Side-chain substitutions in a nanobody modelled against an Orc1-like ATPase

A tryptophan in a loop just ahead of a helix marked the site studied here, on an Orc1-like AAA ATPase domain-containing protein from Planosporangium. The binder was a 121-residue nanobody. All structures and all effects of sequence changes were inferred from computer prediction, and none was measured. Residues are numbered sequentially along each chain, without an antibody numbering scheme.

Target sequence: MLIVTDCDETVPVTEHLPGATSPDVYHDRWLDGRRQRLYTAREWLLAGGCALLYGPVGVGKSAALDMVTATAIQSRVLRWAPTVRDADRRFAFLVGLLGAVSPAELDAVTGPRRQVLAAAARGELALVAPDAVRLSVLSLFRALARSRPLLVVVDDLQWVDEASADVLRFVSSRVDDVPVQVAAAELVEPEGLPRRRALCPSPLLVVRLEPVGPTTA

Starting binder sequence: QVQLVESGGGLVQAGGSLRLSCAASGRDSNIVMMGWFRQAPGKEREFVAVVFNYEGNTDYAHSVKGRFTISRDNAKNTVYLQMNSLKPEDTAVYYCAVLALDNRRGVYEYWGQGTQVTVSS

The two are predicted to dock like this:
């Protein structure tokens, strides 16, 4: 006798409160493939989340980042890819990133914080106190996010200089009430984990990219 | 908060078809994707199919590609799993699942109670 049973077993609802500081979402059980991981990351950005793609040399991180961010046509996008030469230059990443901010956008920030951001436009942030840079960038990101979502896209996150990284970390923990998002790519060793997740706001989807390898042949 | 109610399970002969439904209700959650998982006795729960909320893309476990189809009725906030060419190895409890995003509180995985599918040879 075959019995069709209604499995009345209660399935736990997974909830991330108040452990929202539990940081990283790997949902491998949902998907097990590069293409679907990238679709998930793209949907994640469309839903208002942040994404960090990581992997070793040669896995196509830049192309994956482009694919994931391609539908952000309604966002204000700030994009920068620091180089290894920038990693030791105080605030080099922020100077590069903020180079795309217009004078009209700077005008949305008032008082002393605007003067700090104007110094960034002149490449002069190295002389500014770190706390002033932190507050000024936070004010700018909030201002840019008022009319439409702000998306910051960072290729080669590992080369962000430590002064800029400190600012991004500060800002990322203080934008949960506005639509500020980050999509980033980080180079790691072949079996390595990303080290710069804290530079991205929550909720953060962390996506491993694997080599397109002979195992599929 | 999202609440999930599955229906449509039952007993069917090999080669037959069933259609599972999952109605999602609730508020204040940004649904990223909806999907189906299954768990056979003594085995771990495994992925079956997913549909993405914003772009409508779908994906399937290799073992069900070509036989199962996931779809969504936007008006009813309901996801369906059409299962054709059923095999005894498809016998399992099928669970509806939702992955949702809350900007301030993180990621939530919601699960239904499950519905039994039994495929006789």
């Amino acid at each position: 006798m075959l019995i069709v049973t209604d499995c009345d077993e209660t399935v736990p609802v997974t909830e991330h409160l108040p452990g929202a500081t539990s940081p990283d979402v790997y949902h491998d059980r949902w998907l097990d493939g590069r293409r679907q991981r990238l679709y998930t990351a793209r949907e994640w950005l469309l839903a208002g989340g942040c994404a960090l793609l990581y992997g070793p040399v040669g896995v196509g991180k830049s192309a994956a980042l482009d694919m994931v961010t391609a539908t952000a046509i309604q966002s204000r996008v700030l994009r920068w890819a620091p180089t290894v030469r920038d990693a030791d230059r105080r605030f080099a990443f922020l100077v590069g990133l903020l180079g795309a901010v217009s004078p009209a956008e700077l005008d949305a920030v008032t008082g002393p914080r605007r003067q700090v951001l104007a110094a960034a436009a002149r490449g002069e942030l190295a002389l500014v106190a770190p706390d002033a840079v932190r507050l000024s960038v936070l004010s700018l990101f909030r201002a840019l996010a008022r009319s439409r979502p702000l998306l910051v896209v960072v290729d080669d996150l590992q080369w962000v200089d430590e002064a800029s990284a400190d600012v991004l970390r500060f800002v990322s923990s203080r934008v949960d009430d506005v639509p500020v998002q980050v999509a980033a790519a980080e180079l790691v060793e072949p079996e390595g984990l990303p080290r710069r997740r804290a530079l991205c706001p929550s909720p953060l989807l962390v996506v491993r990219l694997e080599p397109v390898g002979p195992t599929t042949a | 908060q999202v609440q999930l109610v599955e229906s449509g399970g039952g007993l069917v002969q090999a080669g037959g078809s069933l259609r599972l439904s999952c109605a999602a209700s609730g508020r204040d959650s940004n649904i990223v994707m909806m999907g189906w998982f299954r768990q056979a006795p003594g085995k771990e729960r495994e992925f079956v199919a997913v549909v993405f909320n914003y772009e409508g893309n779908t994906d399937y476990a290799h073992s069900v590609k070509g036989r199962f189809t996931i779809s969504r009725d936007n008006a009813k906030n309901t996801v369906y799993l059409q299962m054709n060419s059923l095999k005894p190895e498809d016998t399992a409890v099928y669970y509806c699942a939702v992955l949702a995003l809350d900007n301030r509180r993180g990621v939530y995985e919601y699960w239904g109670q499950g519905t039994q599918v039994t495929v006789s040879s």

In the starting model, the target's Trp30 was surrounded by the binder's Met33, Phe37, Phe47, Val50, Ala97, Leu99 and Glu109. The binder's CDR2 lay along the target helix from Tyr39 to Ala47, while CDR3 reached the target's Trp44, Leu17 and Pro203. Each round was built on the running best and compared with it.

In round 1, the V32M variant showed reduced predicted binding to the target. Val32, in CDR1, had rested against the target's Glu43, and with methionine the complex could not be modelled reliably. A longer side chain may have lacked room against the helix.

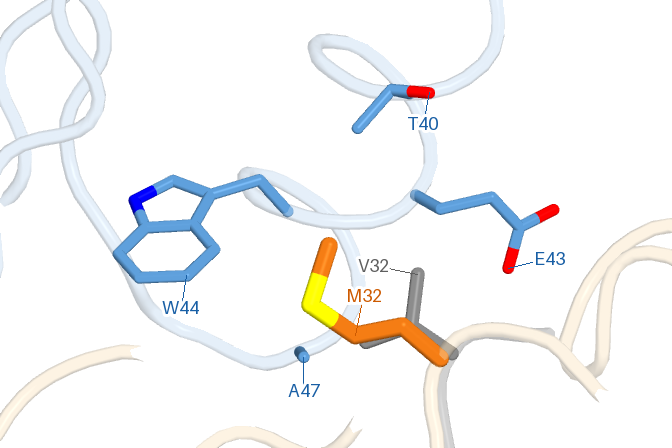
V32M near the target's Glu43 and Trp44, with the old side chain in gray, the new one in orange and target residues in blue. Dashes in these pictures mark polar contacts in a single prediction; the text counts only contacts that most of the models share.

In the model for round 2, V107Q with Y108P appeared to leave the binder worse at binding. In CDR3, Val107 had touched the target's Trp44, and Tyr108 its Thr14 and Leu17. The variant had no dependable placement. Either a polar amide beside the tryptophan or proline's backbone constraint could have been responsible.

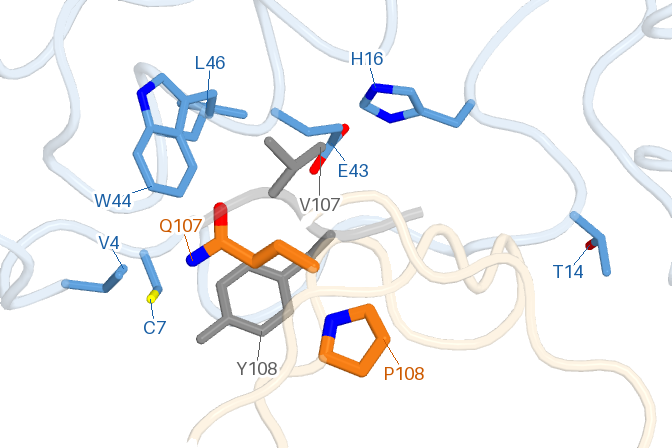
V107Q and Y108P with the target's Thr14, His16 and Trp44.

In round 3, G56D was predicted to be detrimental to binding. Gly56, in CDR2, had made no lasting contact, and the variant's position was uncertain, so contacts offered no explanation. The loop may have needed glycine's backbone freedom.

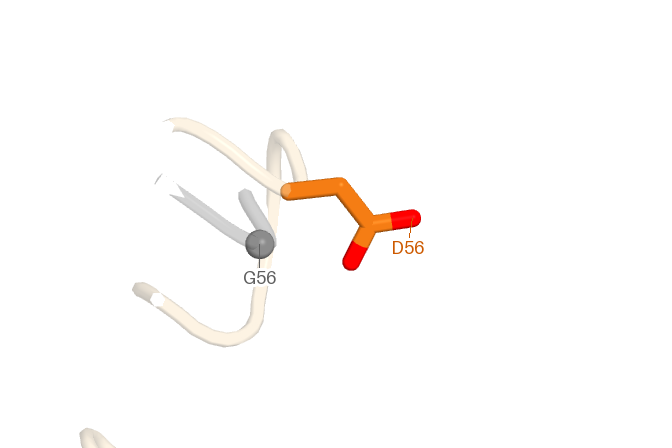
G56D, with no target residue close enough to be drawn.

Introducing M33I and L101V in round 4 decreased the predicted affinity. Met33, in CDR1, had lain against the target's Trp30, and Leu101, in CDR3, against its Trp44, Ala47 and Pro203. No trustworthy arrangement emerged. Both replacements branch close to the backbone and reach less far, so either might have loosened the fit.

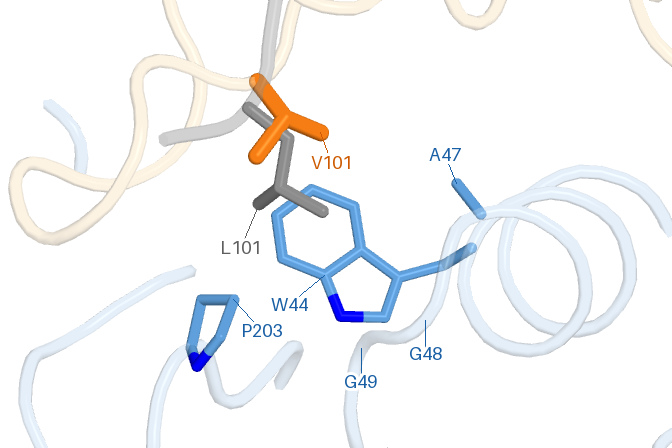
L101V with the target's Trp44, Ala47 and Pro203.

With L101G, in round 5, the binder was expected to bind worse. Again the model could not place it with confidence. This single change suggested that leucine's bulk was needed to cover the nonpolar patch formed by the target's Trp44, Ala47 and Pro203.

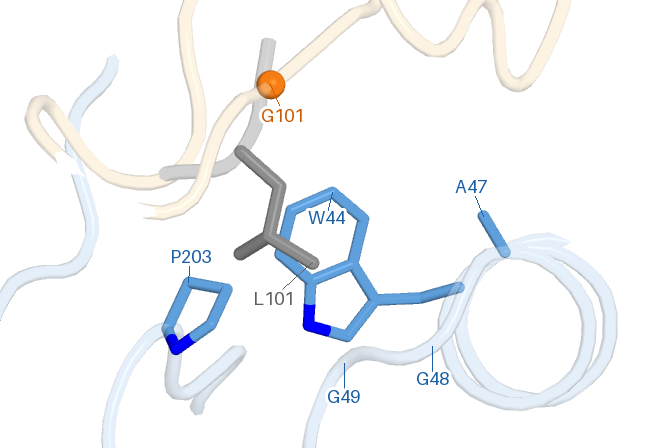
L101G beside the target's Trp44, Ala47, Gly48 and Pro203.

In round 6, Y108I appeared to render the binder less potent in the model than the running best. Tyr108 had met the target's Thr14 and Leu17, whereas the isoleucine variant gave no reliable complex. Hydrophobic character alone was apparently insufficient here, and a branched residue may have suited the CDR3 backbone poorly.

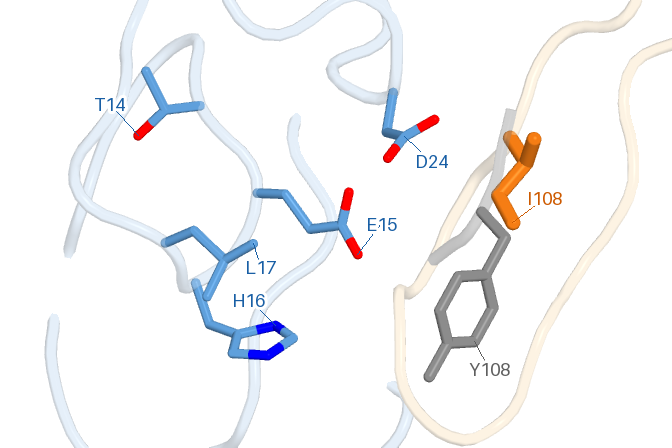
Y108I with the target's Thr14, His16 and Leu17.

In round 7, the Y54Q variant showed essentially unchanged predicted binding, and it was not retained. The binder shifted, but Gln54 in CDR2 preserved the tyrosine's backbone hydrogen bond to the target's Glu43 and its contacts with Glu43 and Leu46, giving up Ala47. An aromatic ring therefore seemed dispensable at this position.

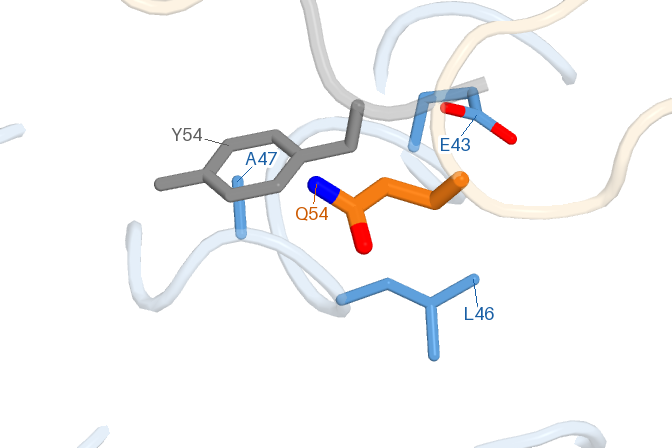
Y54Q with the target's Glu43, Leu46 and Ala47.

In the model for round 8, F52Y appeared to leave the binder far better at binding, and the variant became the running best. Like the phenylalanine, Tyr52 in CDR2 lay against the target's Tyr39, Thr40 and Glu43. The binder shifted, adding contacts from its Asn30 to the target's Ala47 and from its Met33 to the target's Tyr26. The hydroxyl may have suited this partly polar helix face, but it formed no identified hydrogen bond, and the contacts did not fully explain so large a gain.

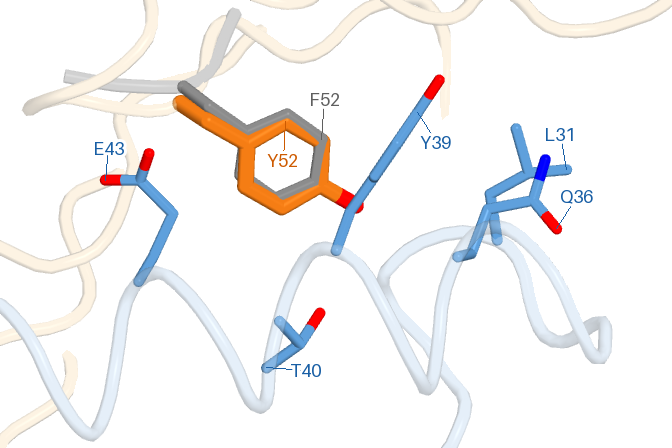
F52Y with the target's Gln36, Tyr39, Thr40 and Glu43.

In round 9, L99F with Y110I was predicted to be detrimental. Leu99, in CDR3, had by then moved against the target's Tyr26. Phe99 instead met the target's Trp30 and Trp44, while Ile110 lost the tyrosine's faint contact with its Leu17. The binder shifted, perhaps to accommodate the larger ring at position 99, although the two effects could not be separated.

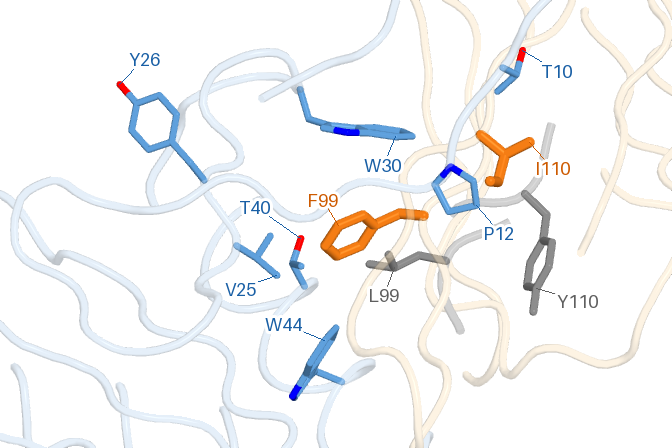
L99F and Y110I with the target's Tyr26, Trp30 and Trp44.

Introducing L99I and N103R in round 10 increased the predicted affinity, and both were carried forward. Position 99 exchanged the target's Tyr26 for Trp30, and the binder's Met33 also left Tyr26. Asn103, in CDR3, had grazed the target's Asp176, whereas Arg103 had no consistent partner. Isoleucine's compact fit against the indole ring was a plausible cause, but neither substitution was tested alone.

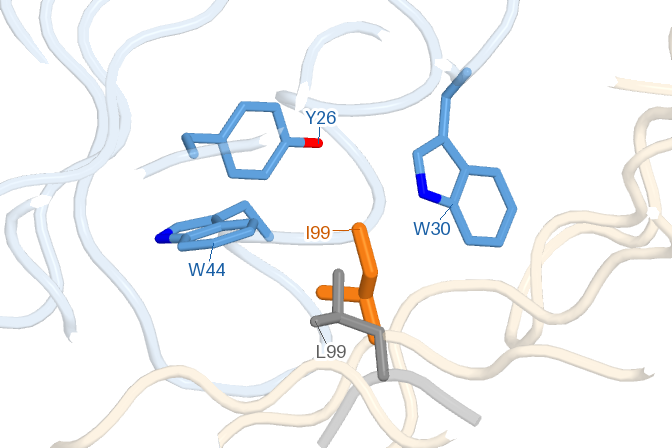
L99I with the target's Tyr26, Trp30 and Trp44.

With Y52N and Y54M, in round 11, the binder was expected to bind far worse. The two tyrosines had together covered the target helix from Tyr39 to Ala47, and without them the placement became unreliable. Since position 54 had tolerated glutamine, loss of the ring at 52 was the likelier cause, though methionine could have contributed.

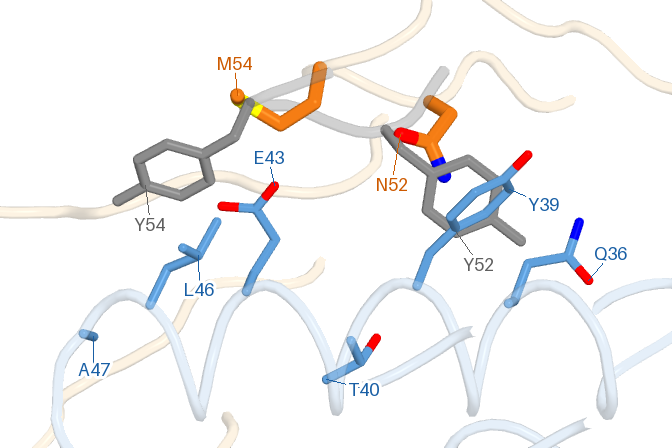
Y52N and Y54M with the target's Tyr39, Thr40, Glu43 and Leu46.

In round 12, G56K with R105Y appeared to render the binder less potent in the model. Gly56 had only brushed the target's Glu43, and Arg105, in CDR3, its Asp6. Neither replacement found a stable partner. Such marginal contacts explained little, leaving altered loop shape or charge as possibilities.

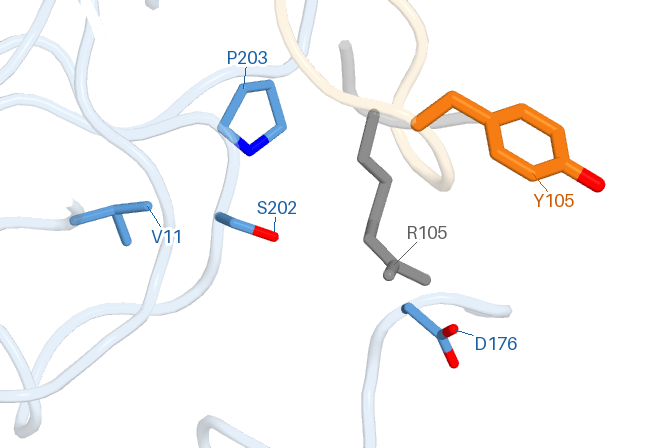
R105Y with the target's Val11, Asp176 and Pro203.

In round 13, the G106K variant showed reduced predicted binding. Gly106, in CDR3, had no regular contact, and lysine only skimmed the target's Pro23. The neighbouring Arg105 gained hydrogen bonds to the target backbone at Gly48 and Val180, along with contact to Pro203. These gains left the decline unexplained, although replacing glycine might have strained the loop.

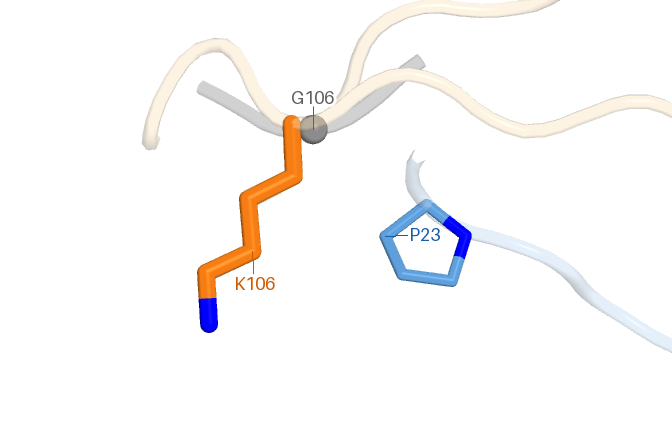
G106K with the target's Pro23.

In the model for round 14, E55W with G56K appeared to leave the binder worse at binding. Glu55, in CDR2, had formed a salt bridge with the target's Arg42 and touched its Leu46, despite lying near the like-charged Glu43. Trp55 kept the backbone hydrogen bond to Glu43 and lay against the target's Arg42 and Thr71, and the binder's Asn57 gained a hydrogen bond to Arg42. Lys56 had no steady partner. Losing the charge pair, the glycine or both probably outweighed the new contacts.

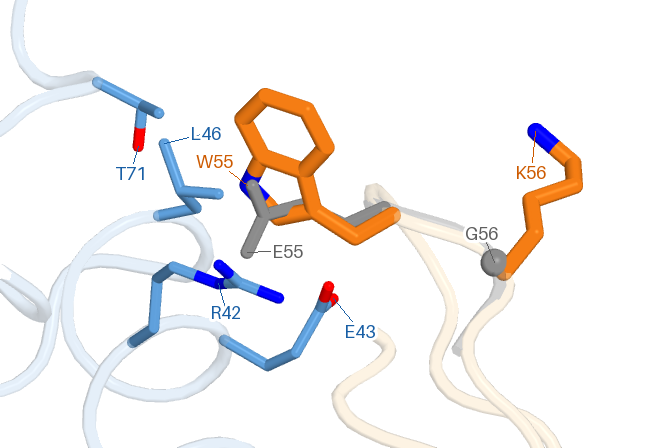
E55W and G56K with the target's Arg42, Glu43, Leu46 and Thr71.

In round 15, E55N with A97L was predicted to be strongly detrimental. Asn55 gave up the salt bridge to the target's Arg42 and added a hydrogen bond to its Glu43. Leu97, in CDR3, still touched the target's Trp30, but the binder shifted, its Val50 lost that tryptophan, and its Glu109 gained a hydrogen bond to the target's Tyr26. Crowding around Trp30 may have compounded the loss of the charge pair.

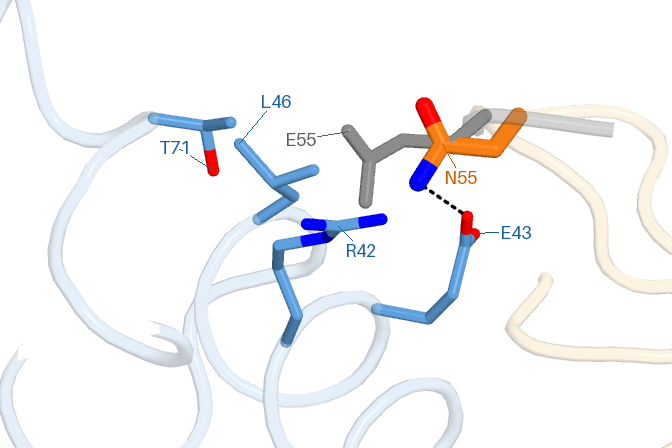
E55N with the target's Arg42, Glu43 and Leu46.

Introducing Y54S and E109N in round 16 greatly decreased the predicted affinity. Ser54 hydrogen-bonded to the target's Glu43 but no longer covered Leu46 or Ala47. In CDR3, Asn109 exchanged the glutamate's hydrogen bond to the target's Trp30 for one to its Glu15. As the binder moved, its Met33 and Tyr52 reached the target's Gln36, while its Asn30 and Val32 left Ala47 and Trp44, respectively. The shorter side chains may have weakened the anchoring at both helix and loop.

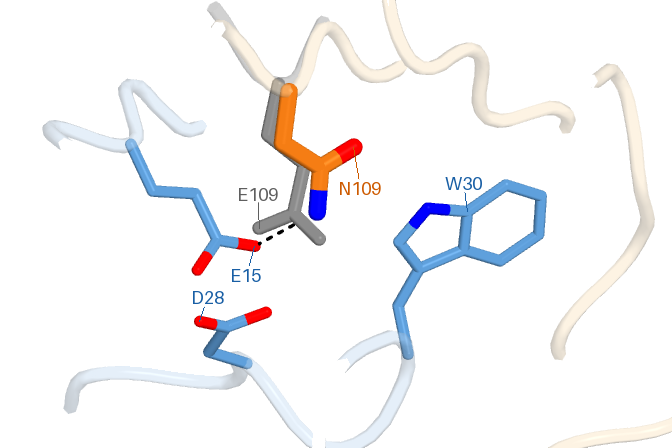
E109N with the target's Glu15, Asp28 and Trp30, the old binder being laid onto the new pose.

With V107A and Y108G, in round 17, the binder was expected to bind better, and the pair entered the running best. Val107 had touched the target's Val4 and Trp44, whereas Ala107 met Trp44 and Leu17. Tyr108 had by then only a faint contact with the target's Thr21, and Gly108 lightly touched Leu17. The binder's Glu55 also settled against the target's Arg42. Small, flexible residues may have let CDR3 nestle against Leu17 in a way that the earlier proline and isoleucine at 108 could not, but the gain could be assigned only to the pair.

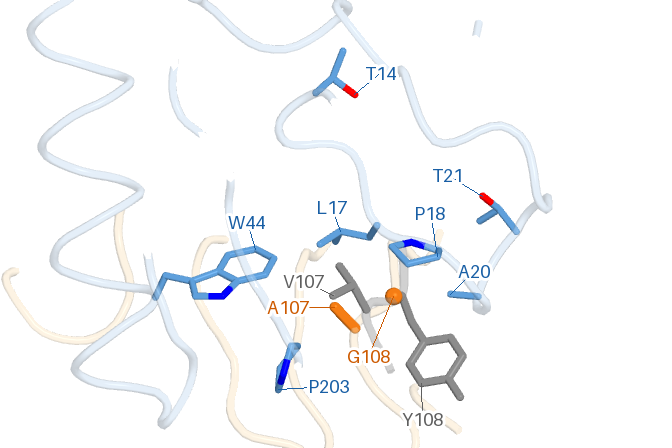
V107A and Y108G with the target's Leu17, Thr21 and Trp44.

In round 18, I99M appeared to render the binder less potent in the model. Ile99 had bridged the target's Leu17 and Trp30. Methionine kept Trp30 but exchanged Leu17 for Trp44, and the binder's Tyr52 gained a hydrogen bond to the target backbone at Gln36. Phe99 had met the same tryptophans in another disfavored variant, suggesting that a compact aliphatic residue fitted better.

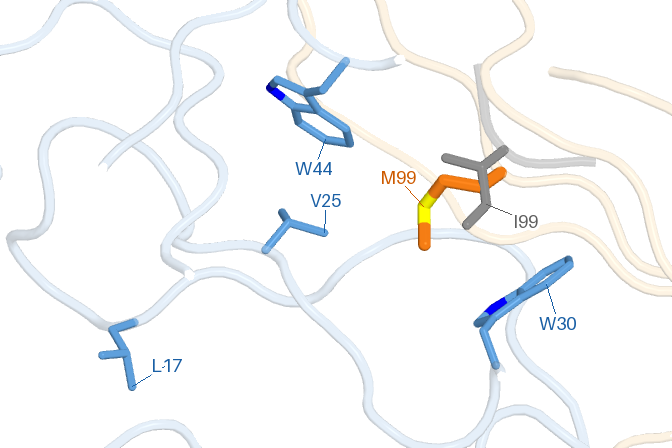
I99M with the target's Leu17, Trp30 and Trp44.

The best design overall came from round 17 and carried F52Y, L99I, N103R, V107A and Y108G. Its interface was modelled with confidence, and its predicted binding was far better than that of the starting nanobody. In this complex the binder's Arg103 hydrogen-bonded to the target backbone at Val178, and its Asp59 formed a salt bridge with the target's Arg35.

Final binder sequence: QVQLVESGGGLVQAGGSLRLSCAASGRDSNIVMMGWFRQAPGKEREFVAVVYNYEGNTDYAHSVKGRFTISRDNAKNTVYLQMNSLKPEDTAVYYCAVIALDRRRGAGEYWGQGTQVTVSS

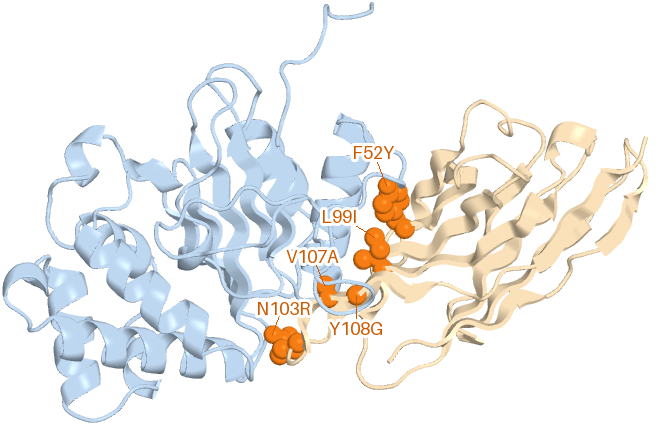
The whole final complex, with the target in pale blue, the binder in pale orange and the side chains that differ from the start as orange spheres.

Taken together, the predictions favored a close nonpolar enclosure for the target's Trp30, supplied by the binder's Met33, Phe37, Phe47, Val50, Ala97 and Ile99, with a hydrogen bond from Glu109. Along the target helix, they favored tyrosine at binder position 52, valine at 32, glutamate at 55 facing Arg42, and a residue at 54 long enough to reach Leu46, whether tyrosine or glutamine. Around the target's Trp44 and Leu17, they favored leucine at binder position 101 and the small alanine and glycine pair at 107 and 108. They weighed against shortening Leu101, lengthening Val32 or Ile99, and replacing Gly56 or Gly106 with charged residues. Variants that lost the salt bridge to the target's Arg42 or the hydrogen bond to its Trp30 also fared worse, although each carried a second substitution.